User: The target is ribonuclease VapC from Planctomycetaceae: MATSGAYLLDTNILVHLIRRSIVGVAIESQFGLASSLNRCVISVVTVGEMYALAKKLNWGGTRQSNLAQLLGQVVWVDISHPDILAAYGDLDDVSSRSGRTMGKNDVWIAATAKVSGATLLTTDGDFDHLHVSHLNRIRIDSRSGQPLP

The starting minibinder is: NRIAEIIDALFDEAETATADLAYDVYEEIEEGNDTEENRELLALLRELLSDIDYLWRRFRAFVASQ

Predicted starting complex, target first:
């Protein structure tokens, strides 16, 4: 059910929450997000990604309003903190030496998760090589909304 | 009234379905299925979504003027 820790939500998780799909409802229920959005965090990088996605997909007024409402309920984490800047460099290096090329925005998100200690909720495997040595993440199956190993 | 409520709900459903499909196709392209068919489908879905939004706003303006 709900955990006691803070969650860092990535872009795909936010999309599912805005869709209010069966998957989004499952995520919200399993992690208690409806009652705790003001303790969920997102990177400002993710905010930029959501704005870009809305443009790329020509989101209409209703969906843009839902986005604005969701973004107003969560806590935004800036990337300018020296610890996050340093973590970016470290995690980019770790990923490269592991043979993994991460997207730049994913490195910022990983750095934020590492520094904040929040558990990253994500639907993709791009963070798998960093779990559990550098950050904690829960990988969500984008079709069922169920946690994956 | 009842007819207006039904039409508004149809617009809402069409917008939601179209936006969700557009996102799914976008994700397929980003995950490596970057085919001409998927690019054309995404372009069509984006156009459809824009048209739905435009017509929906016109419908609501008509209702408000009654």
């Amino acid at each position: 059910m709900a955990t006691s820790g803070a969650y860092l939500l990535d872009t795909n998780i936010l999309v599912h929450l805005i869709r209010r799909s069966i998957v989004g409802v499952a995520i919200e229920s399993q992690f208690g997000l409806a009652s705790s959005l003001n303790r969920c965090v997102i990177s400002v990088v993710t905010v930029g990604e959501m704005y870009a996605l809305a443009k790329k997909l020509n989101w209409g007024g209703t969906r843009q309003s839902n986005l604005a409402q969701l973004l107003g309920q969560v806590v935004w984490v800036d990337i300018s903190h020296p610890d996050i800047l340093a973590a970016y460099g470290d995690l980019d290096d770790v990923s490269s030496r592991s043979g993994r090329t991460m997207g730049k925005n994913d490195v910022w998100i990983a750095a934020t998760a590492k520094v904040s200690g929040a558990t990253l909720l994500t639907t993709d495997g791009d963070f798998d090589h960093l779990h559990v040595s550098h950050l904690n993440r829960i990988r969500i199956d984008s079709r069922s909304g169920q946690p994956l190993p | 009234n009842r007819i207006a409520e039904i039409i508004d709900a149809l617009f809402d459903e069409a917008e939601t379905a179209t936006a969700d499909l557009a996102y799914d196709v976008y994700e397929e392209i980003e995950e490596g299925n970057d085919t001409e068919e998927n690019r054309e489908l995404l372009a069509l879905l984006r156009e459809l979504l824009s048209d739905i939004d435009y017509l929906w706003r016109r419908f609501r303006a008509f209702v408000a003027s009654q």

Model: All structures and binding changes discussed here are computational predictions, not experimental observations.

User: What does D12S+W56H do to the binder?

Model: Binder D12 has no stable target contact, and W56 only grazes target T62. The pair is predicted to strengthen binding greatly and becomes the working design. S12 hydrogen-bonds to T62, while H56 makes no lasting contact. Binder E15 trades its salt bridge with target R63 for hydrogen bonds to the backbone of target G60 and G61. A better fit against that loop may explain the gain, but neither swap can be credited alone.

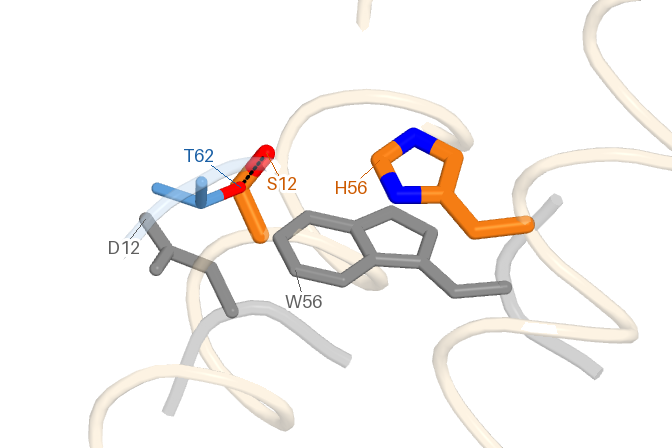
D12S+W56H is shown with target T62, with old side chains gray, new ones orange and target residues blue. Throughout, dashed lines are the polar contacts of just the one model drawn; only those that persist from model to model count as bonds in the text.

User: What about A19S, where the alanine lightly touches target W59 and R63?

Model: It is predicted to be tolerated, without gain, so A19 stays. Serine brushes the same residues, and its hydroxyl apparently adds little. Binder D53 loses its contacts with target G60 and G61 at no evident cost.

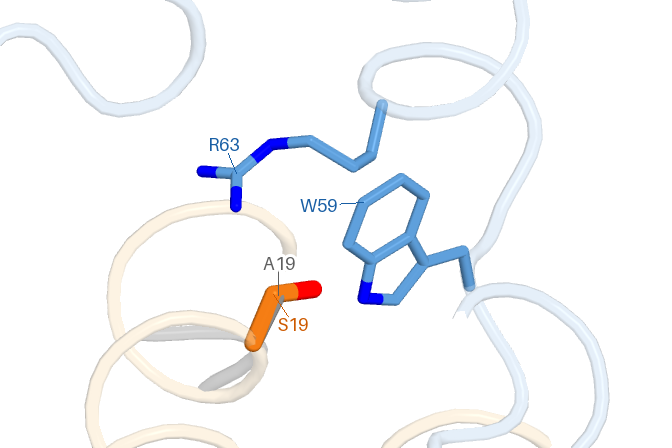
A19S is shown with target W59 and R63.

User: Binder D53 rests against target G60 and hydrogen-bonds to the backbone of G61. How does D53E fare?

Model: The predicted effect is strongly negative, and the swap is dropped. Glutamate keeps both contacts, but binder S12 loses its hydrogen bond to target T62, and binder E15 lets go of G60. Accommodating the longer side chain may disturb the neighboring helix's hold.

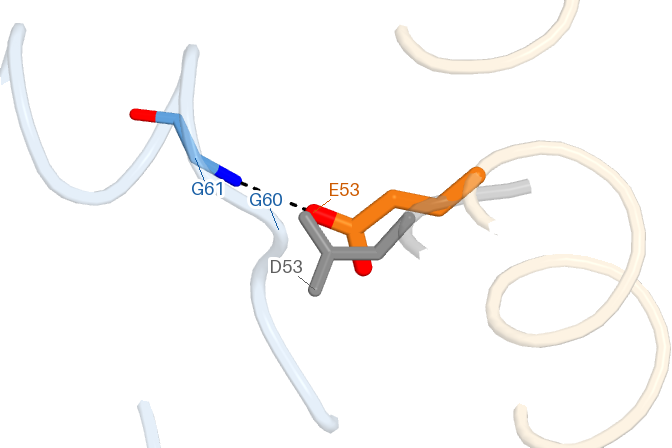
D53E is shown with target G60 and G61.

User: And D53L, replacing that same loop-binding aspartate?

Model: This is predicted to weaken binding severely, so D53 remains. The binder cannot be placed reliably, leaving its contacts unknown. A bulky, nonpolar side chain plausibly fits poorly against exposed loop backbone.

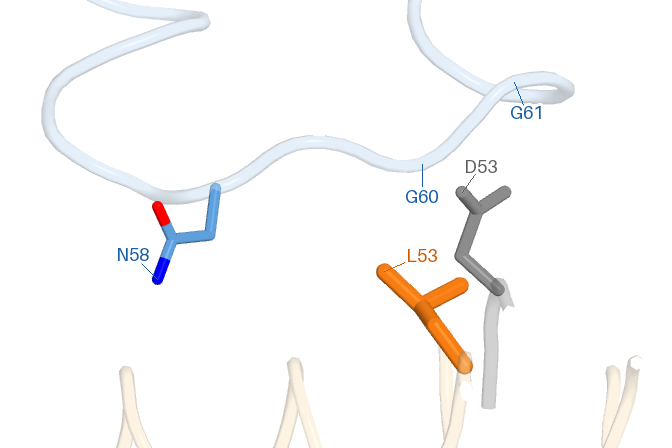
D53L is shown with target N58, G60 and G61.

User: Binder D20 lies against target R19 and forms salt bridges with R19 and R63. What happens with D20E?

Model: The swap is predicted to be very damaging and is discarded. No trustworthy bound arrangement emerges. Since the charge is unchanged, the likely problem is reach: the shorter aspartate may hold its carboxylate just where both arginines can meet it.

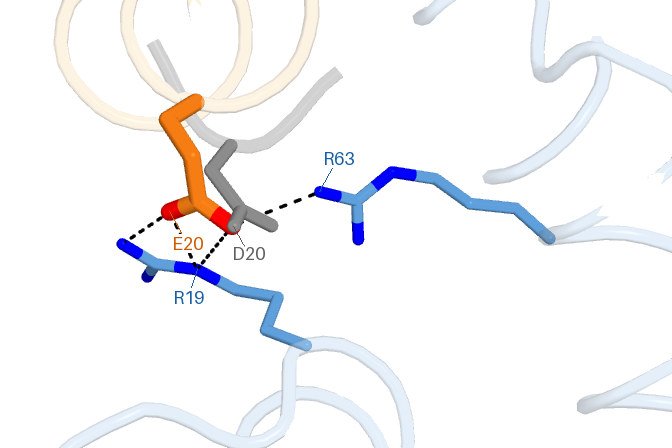
D20E is shown with target R19 and R63.

User: What does A19Y do at the alanine that skims target W59 and R63?

Model: It is predicted to diminish binding sharply, and the working design keeps alanine. The binding geometry becomes uncertain. With serine tolerated here, the simplest inference is that a tyrosine ring needs more room than the site offers.

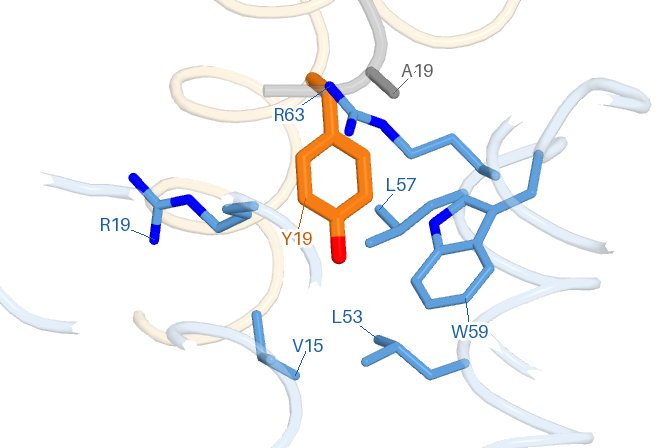
A19Y is shown with target V15, R19, L53, L57, W59 and R63.

User: Binder T16 sits against target T62 and makes a backbone hydrogen bond to R63. What about T16L?

Model: T16L is predicted to boost binding and joins the working design. Leucine gives up that hydrogen bond but nestles against both T62 and R63, and binder S12 now also presses against T62. The leucine probably helps by covering the nonpolar portions of these polar side chains.

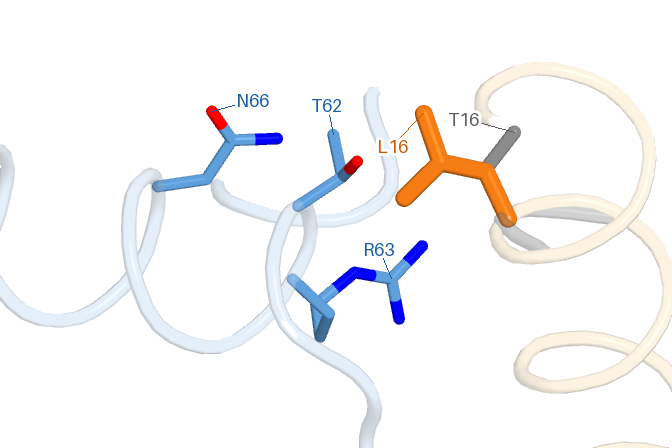
T16L is shown with target T62, R63 and N66.

User: How does L42G turn out, given that the leucine just reaches target L57?

Model: The predicted effect is neutral, so L42 is retained. Glycine has no persistent target contact. Binder R46 loses its hydrogen bond to the backbone of target K56, while binder L49 gains contact with target W59. Position 42 seems peripheral to the interface.

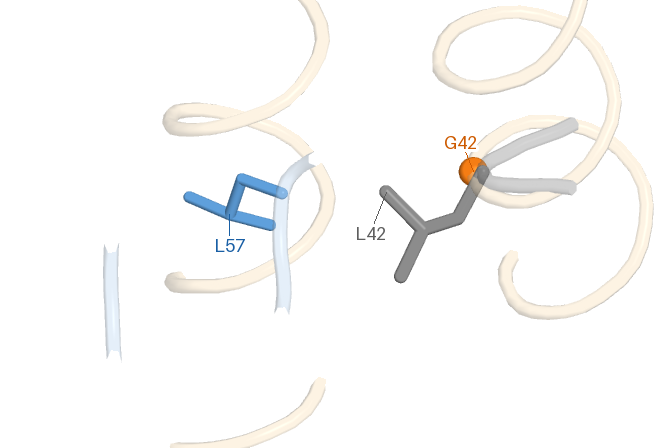
L42G is shown with target L57.

User: Binder Y23 hydrogen-bonds to target N12 and lies against V15, L53 and L57. What does Y23F change?

Model: Predicted binding is essentially unchanged, and tyrosine stays. Phenylalanine loses the bond to N12 but keeps the hydrophobic contacts, suggesting that the hydroxyl is dispensable.

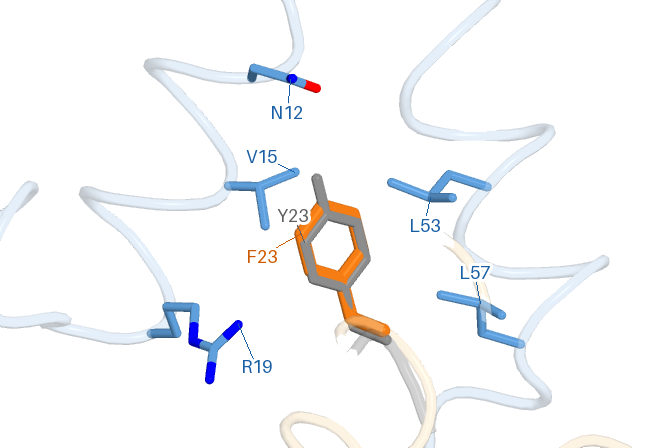
Y23F is shown with target N12, V15, R19, L53 and L57.

User: What about D53S, at the aspartate contacting target G60 and G61?

Model: It is predicted to be tolerated, though it is not carried forward. Serine only brushes G60 and lacks the hydrogen bond to G61. Set beside glutamate and leucine, this suggests that a compact side chain matters more here than the charge or that bond.

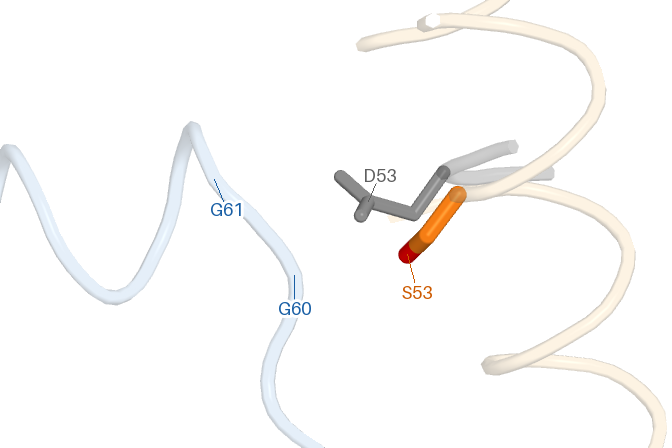
D53S is shown with target G60 and G61.

User: Binder E15 now hydrogen-bonds to the target backbone from G60 through R63 and to the T62 side chain. How does E15K fare?

Model: This design is predicted to weaken binding greatly and is set aside. Lysine finds no stable partner, the binder shifts, and its S12 and L16 lose target T62. New contacts form from binder A19, E27 and E31 to target L57, H16 and S142, respectively, without making up the loss. Glutamate probably caps the start of a target helix by accepting hydrogen bonds from backbone NH groups, which lysine's side chain cannot do.

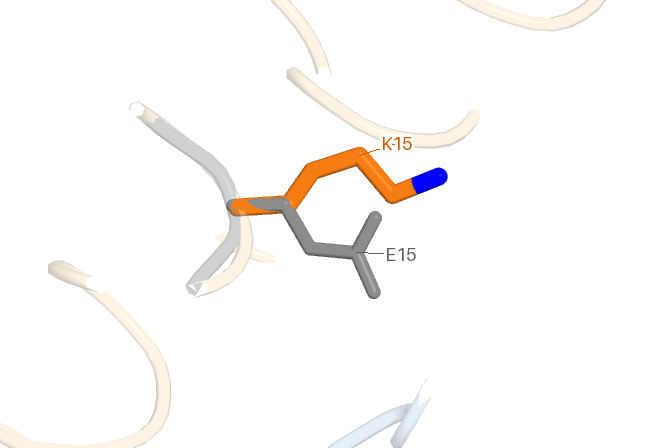
E15K is shown with the old binder laid onto the new pose and no target residue near enough to draw.

User: Binder L49 leans on target N58. What happens with L49I?

Model: The swap is predicted to be advantageous and enters the working design. Isoleucine settles against target W59 instead, and binder Y26 gains a hydrogen bond to target K56. The tryptophan is likely a better partner than asparagine for a hydrocarbon side chain.

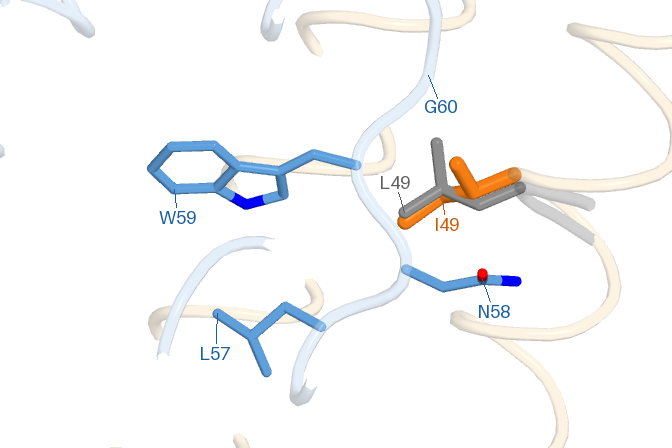
L49I is shown with target L57, N58, W59 and G60.

User: What about A22V+D24F? Binder A22 grazes target L57, and D24 forms a salt bridge with target R19.

Model: Together their predicted effect is strongly negative, so neither is kept. The complex has no dependable predicted arrangement. Crowding at position 22 or losing the salt bridge could be responsible, and this design cannot separate the two.

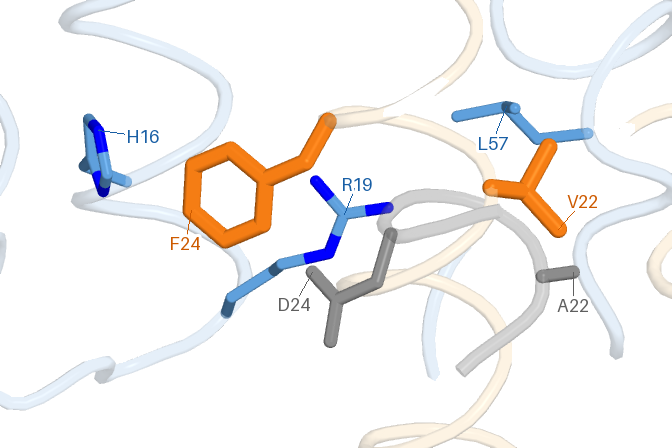
A22V+D24F is shown with target H16, R19 and L57.

User: And D24Q alone, at that salt bridge to target R19?

Model: It is predicted to diminish binding, so D24 stays. Glutamine makes only glancing contact with R19, and binder Y26 loses its hydrogen bond to target K56. A neutral amide presumably cannot replace the attraction between opposite charges.

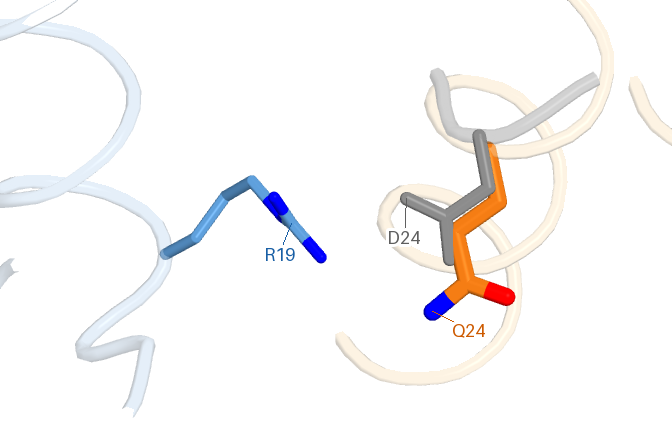
D24Q is shown with target R19.

User: What does A22I do, where the alanine just meets target L57?

Model: It is predicted to be highly damaging and is left out. The binder's placement is too uncertain to read contacts from. A larger, branched side chain may crowd the interface or suit the helix less well, which could also apply to the earlier valine.

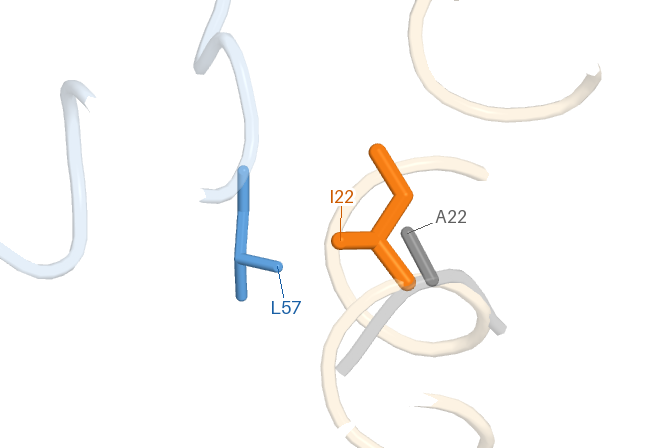
A22I is shown with target L57, the variant laid onto the earlier design's pose.

User: How about A19S+Y23I? Binder A19 brushes target W59 and R63, while Y23 contacts target N12, V15, L53 and L57.

Model: The pair is predicted to be tolerated, leaving the working design as it is. S19 keeps the light contacts. I23 loses N12 and L53 but touches target V15, R19 and L57. Binder L16 and D20 gain backbone hydrogen bonds to target R63 and R19, respectively. At least alongside S19, a nonaromatic hydrophobic residue appears sufficient at position 23.

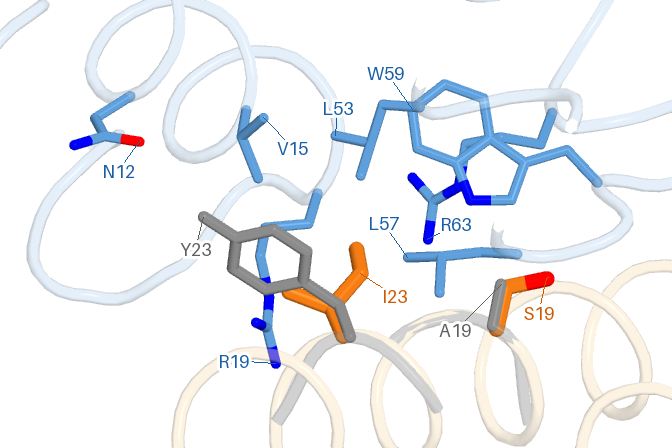
A19S+Y23I is shown with target N12, V15, R19, L53, L57, W59 and R63.

User: Which design is best overall?

Model: The design carrying D12S+T16L+L49I+W56H is predicted to bind far more strongly than the start, with a confidently modelled interface: NRIAEIIDALFSEAELATADLAYDVYEEIEEGNDTEENRELLALLRELISDIDYLHRRFRAFVASQ

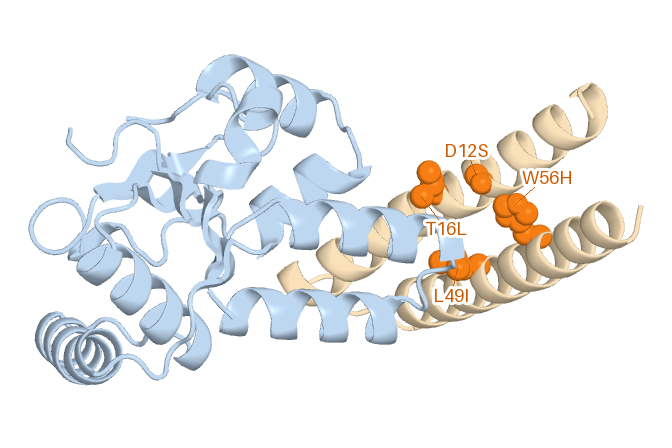
The final complex is shown with the target pale blue, the binder pale orange and side chains that differ from the start as orange spheres.

User: What does this target want from a binder?

Model: The predictions favor acidic anchors on the binder's first helix: E15 against the target backbone from G60 to R63, D20 pairing with target R19 and R63, and D24 pairing with R19. They also favor nonpolar packing, with L16 on target T62 and R63 and, from the second helix, I49 on target W59. Binder position 23 covers target V15 and L57 and accepts each hydrophobic residue tried.

Binder S12 hydrogen-bonds to target T62, although its predicted benefit is seen only together with H56. Binder Y26, R46 and S50 add contacts along the target stretch from L53 to N58, but no swap tests them.

The predictions favor keeping binder positions 19 and 22 small, and position 53 compact, as aspartate or serine. They argue against adding bulk at those sites, lengthening D20, neutralizing D24 or reversing the charge of E15.